# A helical minibinder on the β-sheet of a DUF3168 protein

Target, a DUF3168 domain-containing protein from Bacillota: MSKTIALRAELKRVLKTLTGHVYGEKAPEKAPYPHAVFELSEVLSSDGKTIFQFEVNIIDYGLSETAAETLSDTIQEAFNKYSFINAEIQFTSYKGLRQTIKEDDHRIIRRRLLFEIQLHELKGE

Starting design, a 90-residue minibinder: HRFSREAERAIEKKFRMMPGLRLPMTFRELLREMKRAARRYGMTSKELAFTGVRALFALAAENENGLTRRETRRVIRRVFEEAARERAAQ

Predicted structure:
């Protein structure tokens, strides 16, 4: 199994423990609110180490920003200094940028969270 | 000792892909501080690139309310010191 596929699966698994509607890359047109959309992209790879950018967009709808801010806090805590190892992968995650994204429809609430993922080559590879 | 252009471009590429990161330094100033820290710890070009990217993420995390130039240098130095300690512990 690709290490990137395994990494992506674990990130999605953790996100789903924190919120009920999680989608990779793109949400369906009628996605329930609130939902999270995530992306994983490689930044740099050398000498058995790879840095990925893990981006999470939280999208909600309504007049109050409180739920989106609370979910943002929860996701940042879960993925800050997070360490994981299993038979396939070993990685750490660190929180990064948190940004409010203003949409044309002011009832759409969006928060963009960035995380640094460091994926390590397992010993003997 | 000079660092490779490849390492510097990798850091620059990541910096340009973080449009929400507003710092009181130009990229050239940031890179100079990173190279100074890397030289202090005897880092290779590959180590500069990896640690430089880590520093950009750390700066983004701590820049919620804005960073001064002094605070920006402090974050960079801290990240490079942490990377050096991790290397020594392996």
């Amino acid at each position: 199994m690709s290490k990137t596929i395994a990494l992506r699966a674990e990130l999605k698994r953790v996100l789903k423990t924190l919120t009920g509607h999680v989608y990779g890359e793109k949400a369906p047109e009628k996605a329930p609110y609130p939902h999270a959309v995530f992306e994983l992209s490689e930044v740099l790879s050398s000498d058995g180490k790879t840095i990925f950018q893990f981006e999470v967009n939280i999208i909600d709808y309504g007049l109050s920003e409180t739920a989106a801010e609370t979910l943002s806090d929860t996701i940042q805590e879960a993925f800050n200094k997070y360490s994981f190892i299993n038979a396939e992968i070993q990685f750490t995650s660190y929180k990064g940028l948190r940004q409010t994204i203003k949409e044309d429809d002011h009832r759409i609430i969006r928060r963009r969270l960035l995380f640094e993922i460091q994926l390590h080559e397992l010993k003997g590879e | 000792h000079r660092f490779s252009r490849e390492a510097e471009r990798a850091i620059e590429k990541k910096f340009r892909m973080m449009p929400g990161l507003r710092l009181p330094m130009t990229f050239r100033e940031l890179l100079r501080e990173m190279k100074r820290a890397a030289r202090r710890y005897g880092m290779t070009s590959k180590e500069l690139a990896f640690t430089g990217v880590r520093a950009l993420f750390a700066l983004a995390a701590e820049n919620e309310n804005g960073l001064t130039r002094r605070e920006t240098r402090r974050v960079i130095r801290r990240v490079f010191e942490e990377a050096a300690r991790e290397r020594a512990a392996q």

The site lies across the target's β-strands. Its nonpolar side chains, including Val43, Leu44, Ile51 and Leu97, sit among polar ones such as Gln53, Glu116 and Gln118, with Asp47 on an adjoining loop. The binder meets this surface mainly through helix 3, using Lys46, Phe50, Val53, Arg54, Phe57, Ala60 and Ala61, while Lys14 reaches in from helix 1.

All structures and binding effects described here are predicted by computation, not measured at the bench. Each round modifies the baseline, meaning the best design so far, and is compared with it. Substitutions are always in the binder.

## 1. Phe57Leu

Phe57Leu is predicted to bind far worse. In the baseline, the ring rests against target Gln53, Phe115 and Glu116; with leucine, no reliable binding mode emerges. Leucine is also hydrophobic, so the ring's size or flat shape probably matters. Phe57 stays.

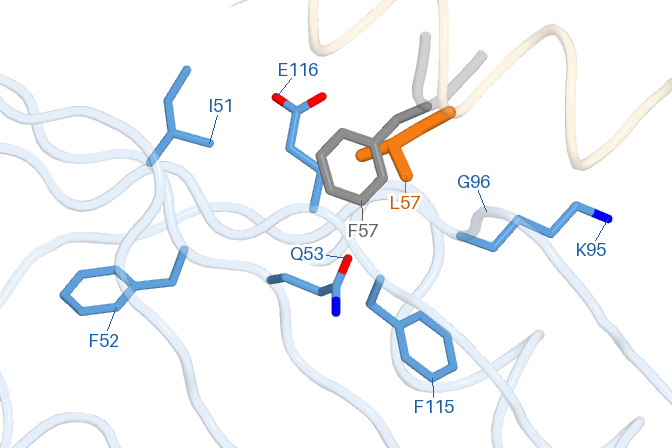
Phe57Leu, with the old side chain in gray, the new in orange, and target residues including Gln53, Phe115 and Glu116 in blue. Only one of the repeated predictions is pictured each time, with dashes for its possible hydrogen bonds; the text follows the consensus of the predictions, so the two can differ.

## 2. Lys46Asp, Phe50Tyr and Ala60Leu

With Lys46Asp, Phe50Tyr and Ala60Leu, computed binding goes down sharply. The binder's placement becomes uncertain. An acid replaces the lysine that pairs with target Asp47, a hydroxyl joins the ring lying on target Leu44 and Ile51, and bulk is added opposite target Leu97. Any of these could be responsible, and none is kept.

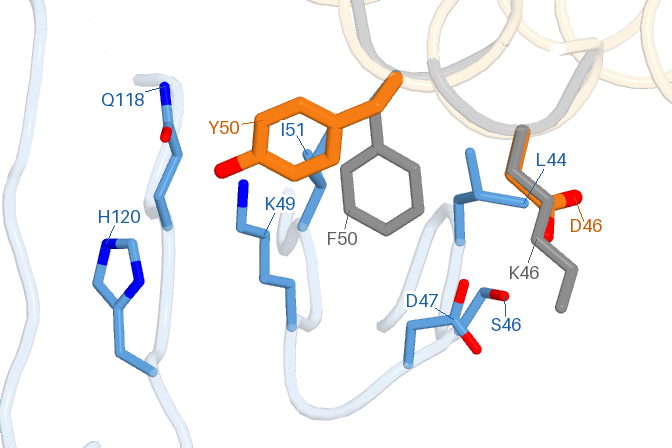
Phe50Tyr and Lys46Asp, overlaid on the earlier design's pose, beside target Leu44, Asp47 and Ile51.

## 3. Phe50Ala

Phe50Ala is predicted to be strongly deleterious. The baseline ring spreads over target Leu44, Ser45, Ser46, Lys49 and Ile51. A methyl group cannot cover that surface, which may be why the variant finds no convincing fit.

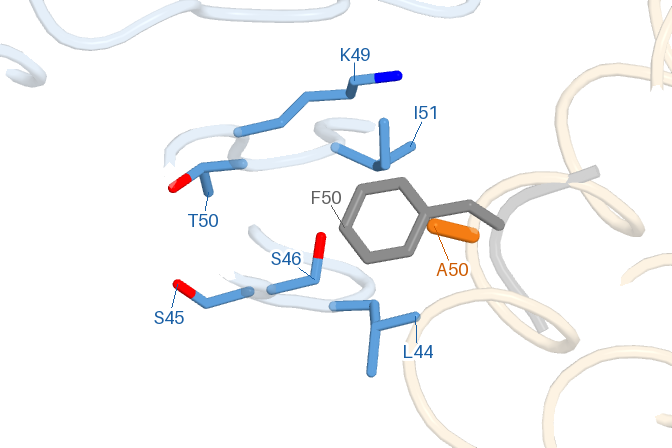
Phe50Ala with target Leu44, Ser46, Lys49 and Ile51.

## 4. Lys14Pro, Phe50Val and Phe57Leu

The combination of Lys14Pro, Phe50Val and Phe57Leu underperforms badly in silico. Baseline Lys14 touches target Val43 and hydrogen-bonds to Gln53, whereas the variant's contacts cannot be assigned with confidence. Proline may distort helix 1 and valine removes a ring, but Phe57Leu already causes a large loss alone.

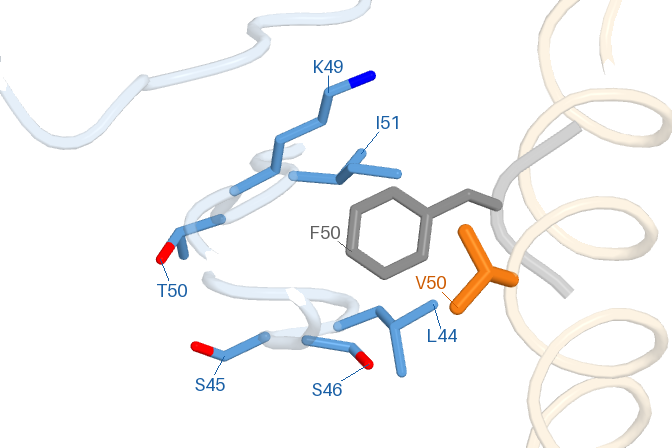
Phe50Val near target Leu44, Lys49 and Ile51.

## 5. Gly20Val, Arg54Asn and Phe57Val

A variant carrying Gly20Val, Arg54Asn and Phe57Val is predicted to bind much worse. In the baseline, loop residue Gly20 grazes target Leu97 and Gln99, and Arg54 lies against target Glu116 and Gln118. The variant has no dependable orientation. Losing the Phe57 ring is a plausible cause, though the effects cannot be separated.

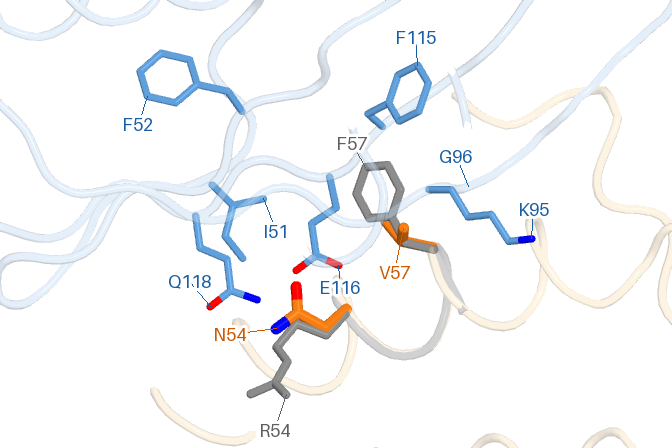
Phe57Val and Arg54Asn, placed on the earlier design's pose, with target Phe115, Glu116 and Gln118.

## 6. Phe50Trp

Computed binding goes down with Phe50Trp. The decline is milder than with alanine, yet the fit over target Leu44 and Ile51 again becomes uncertain. An aromatic face may preserve part of phenylalanine's role, with the larger indole matching the surface less well.

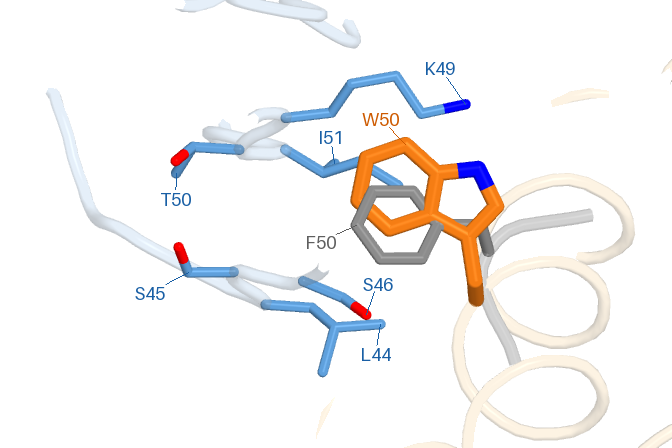
Phe50Trp beside target Leu44, Ser45 and Ile51.

## 7. Phe50Glu

Phe50Glu underperforms by a wide margin in silico. No trustworthy complex results, presumably because a carboxylate neither replaces the ring's packing nor readily sheds water beside target Leu44 and Ile51. The starting design remains the baseline.

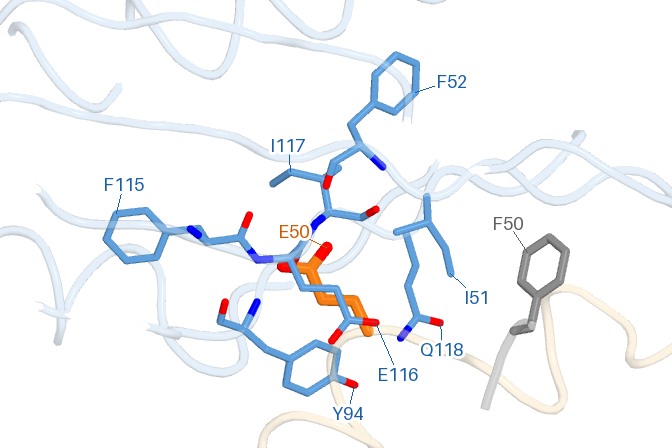
Phe50Glu, superimposed on the earlier design's pose, with target Ile51, Glu116 and Gln118.

## 8. Thr51Ala, Ala60Gly and Arg87Lys

With Thr51Ala, Ala60Gly and Arg87Lys, the design is predicted to bind far better. Binder positions 51, in helix 3, and 87, in helix 4, make no persistent target contact before or after. Ala60 rests on target Leu97, whereas Gly60 only brushes Gly96 and Leu97.

Removing the methyl group might let the helix settle more comfortably on the sheet, but the contacts do not explain the gain, and no single substitution can be credited. All three enter the baseline.

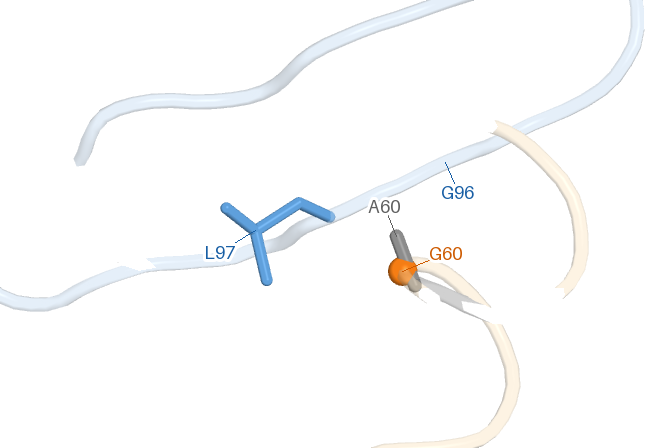
Ala60Gly opposite target Gly96 and Leu97.

## 9. Val53Ile, Gly60Ala and Glu81Arg

Together, Val53Ile, Gly60Ala and Glu81Arg are predicted to be highly deleterious. Ile53 keeps valine's contacts with target Val43 and Ile51 and adds Leu44, while Ala60 regains target Leu97. Position 81, in helix 4, has no lasting contact in either form. The added bulk may hold helix 3 off the sheet, which would agree with round 8, but neither round isolates position 60. The set is discarded.

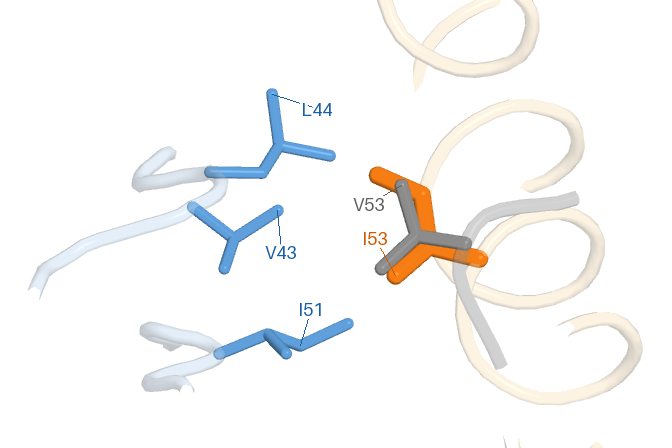
Val53Ile among target Val43, Leu44 and Ile51.

## 10. Phe57Tyr

Phe57Tyr sends computed binding steeply down. Tyrosine retains the ring's contacts and adds a hydrogen bond to target Gln53. Elsewhere, binder Glu86 gains a salt bridge to target Lys49, but binder Lys46 loses its bridge to Asp47 and binder Lys14 leaves Val43. Accommodating the hydroxyl seems to shift the interface at a cost the new bonds do not repay.

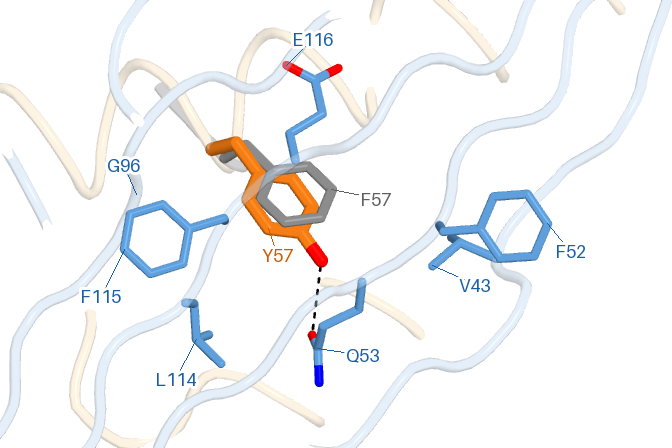
Phe57Tyr with target Gln53, Phe115 and Glu116.

## 11. Ala61Thr

Ala61Thr is predicted to bind far worse. Alanine sits against target Lys95 and Gly96; threonine still touches Gly96 and hydrogen-bonds to the Lys95 backbone. Binder Lys13 also gains a hydrogen bond to the backbone of target Glu42, and binder Ala49 meets Leu44. These gains do not account for the loss, although a β-branched residue may suit the helix, or this close approach, poorly.

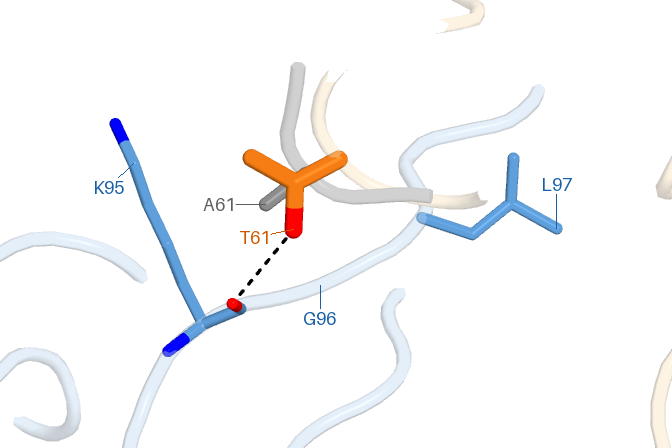
Ala61Thr facing target Lys95, Gly96 and Leu97.

## 12. Phe50Gly

In silico, Phe50Gly underperforms severely. Of the ring's broad footprint, only a faint touch on target Leu44 survives. Lost packing is the likely cause, as with alanine, and glycine may also loosen the helix here.

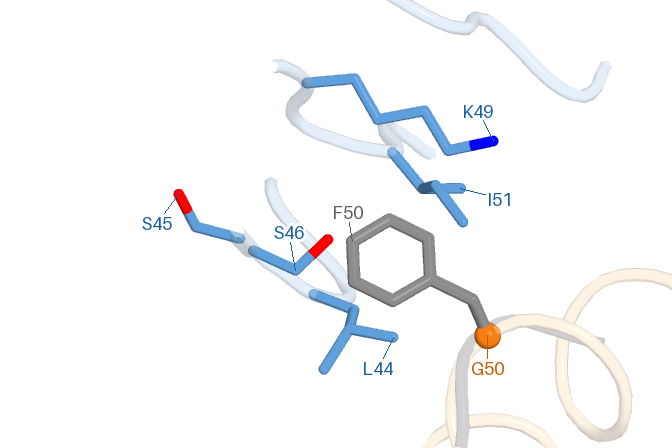
Phe50Gly near target Leu44, Lys49 and Ile51.

## 13. Lys46Leu, Phe50Glu and Phe57Lys

Lys46Leu, Phe50Glu and Phe57Lys together drive computed binding far down. The variant cannot be placed reliably. It lacks the charge that pairs with target Asp47, and both interface rings give way to charged side chains, which are probably costly to bury.

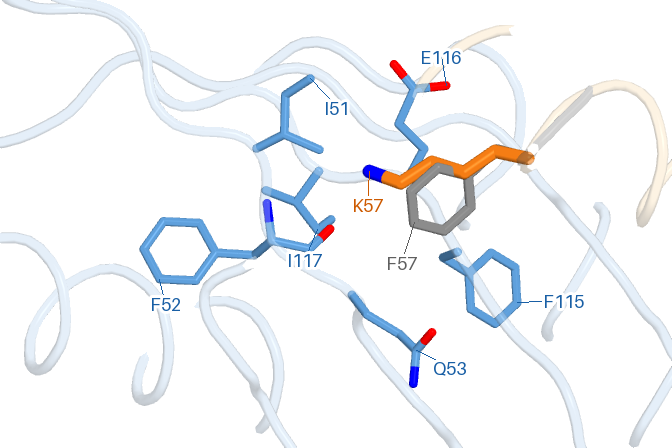
Phe57Lys, overlaid on the earlier design's pose, beside target Gln53, Phe115 and Glu116.

## 14. Val53Ala, Arg54Tyr and Ala61Thr

The set Val53Ala, Arg54Tyr and Ala61Thr is predicted to be strongly deleterious. No clear binding mode remains. Alanine offers less surface to target Val43 and Ile51, and tyrosine cannot reproduce the salt bridge that Arg54 makes with target Glu116 in this baseline. Since Ala61Thr is damaging alone, the cost of the other two is unknown.

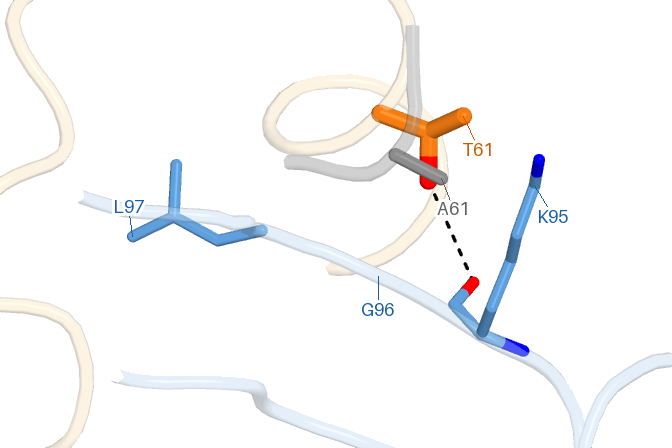
Ala61Thr alongside target Lys95, Gly96 and Leu97.

## 15. Ala49Gln, Arg54Lys and Phe57Tyr

With Ala49Gln, Arg54Lys and Phe57Tyr, the design is predicted to bind worse. Gln49 leans on target Leu44, which alanine scarcely reaches. Lys54 keeps the bridge to target Glu116, touches Ile51 and hydrogen-bonds to Gln118, while Tyr57 bonds to target Gln53 and extends to Leu114.

However, binder Lys14 and Val53 both lose target Val43, and the Lys46 salt bridge breaks. The decline is smaller than for Phe57Tyr alone, suggesting that one or both companion substitutions partly compensate.

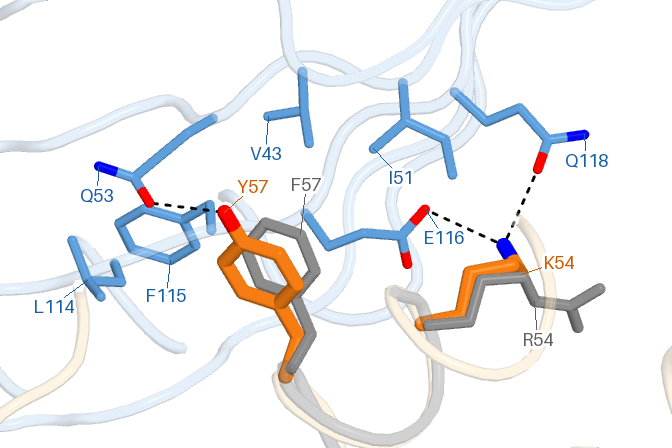
Phe57Tyr and Arg54Lys with target Ile51, Gln53, Glu116 and Gln118.

## 16. Lys46Arg, Ala49Phe and Phe57Tyr

A design combining Lys46Arg, Ala49Phe and Phe57Tyr greatly underperforms in silico. Its position on the target is unresolved. Arginine preserves the charge opposite target Asp47 and phenylalanine adds bulk near target Leu44, but Tyr57 alone could explain the result. The round 8 baseline stands.

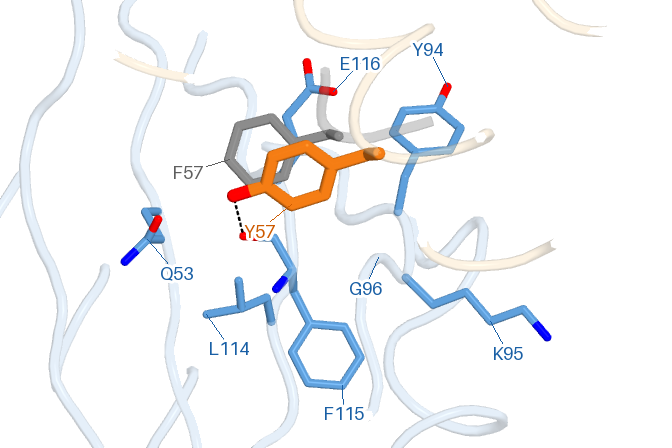
Phe57Tyr near target Gln53, Leu114, Phe115 and Glu116.

## 17. Lys14Ala

Lys14Ala is predicted to be beneficial. Alanine gives up the hydrogen bond to target Gln53 and only skims Val43, so the gain is not evident from the contacts. Perhaps confining a long, charged side chain beside a nonpolar patch costs more than it returns. Ala14 joins the baseline.

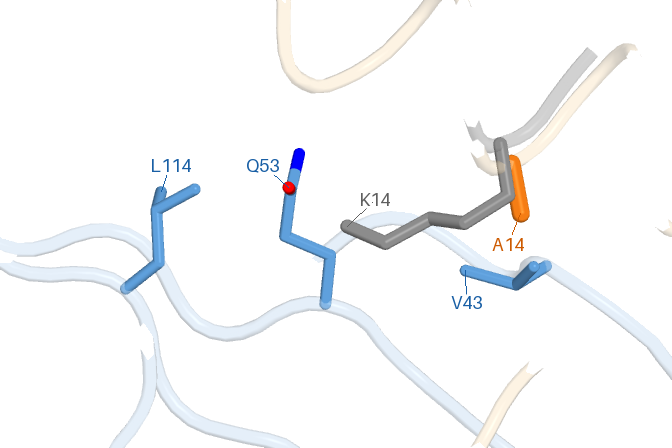
Lys14Ala with target Val43, Gln53 and Leu114.

## The resulting design

The best design carries Lys14Ala, Thr51Ala, Ala60Gly and Arg87Lys, and is predicted to bind far better than the start.

Its sequence: HRFSREAERAIEKAFRMMPGLRLPMTFRELLREMKRAARRYGMTSKELAFAGVRALFALGAENENGLTRRETRRVIRRVFEEAAREKAAQ

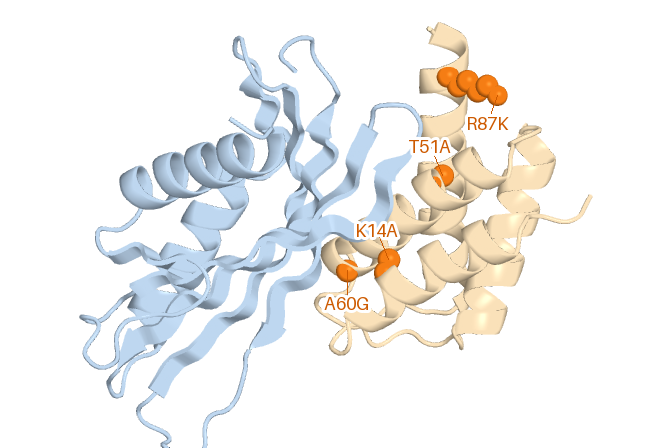
The whole final complex, with the target pale blue, the binder pale orange, and side chains that differ from the start as orange spheres.

## What this target wants from a binder

The predictions favor a helix that lays two phenylalanines on the sheet: Phe50 over target Leu44, Lys49 and Ile51, and Phe57 against target Gln53, Phe115 and Glu116. Every variant replacing either lowers computed binding, even when the replacement is aromatic.

In the confidently modelled final interface, binder Val53 covers target Val43 and Ile51, Met17 meets target Val43 and Gln53, and Met18 meets target Leu114. Binder Lys46 and Arg54 set positive charges against target Asp47 and Glu116, respectively. None of these supporting positions is tested alone.

Elsewhere, the predictions favor small side chains: alanine over lysine at binder position 14, alanine over threonine at 61 and, less certainly, glycine at 60. They argue against shrinking, enlarging or charging the aromatic anchors, and against adding bulk opposite target Lys95 to Leu97. An extra hydrogen bond, as Tyr57 and Thr61 show, does not by itself improve predicted binding.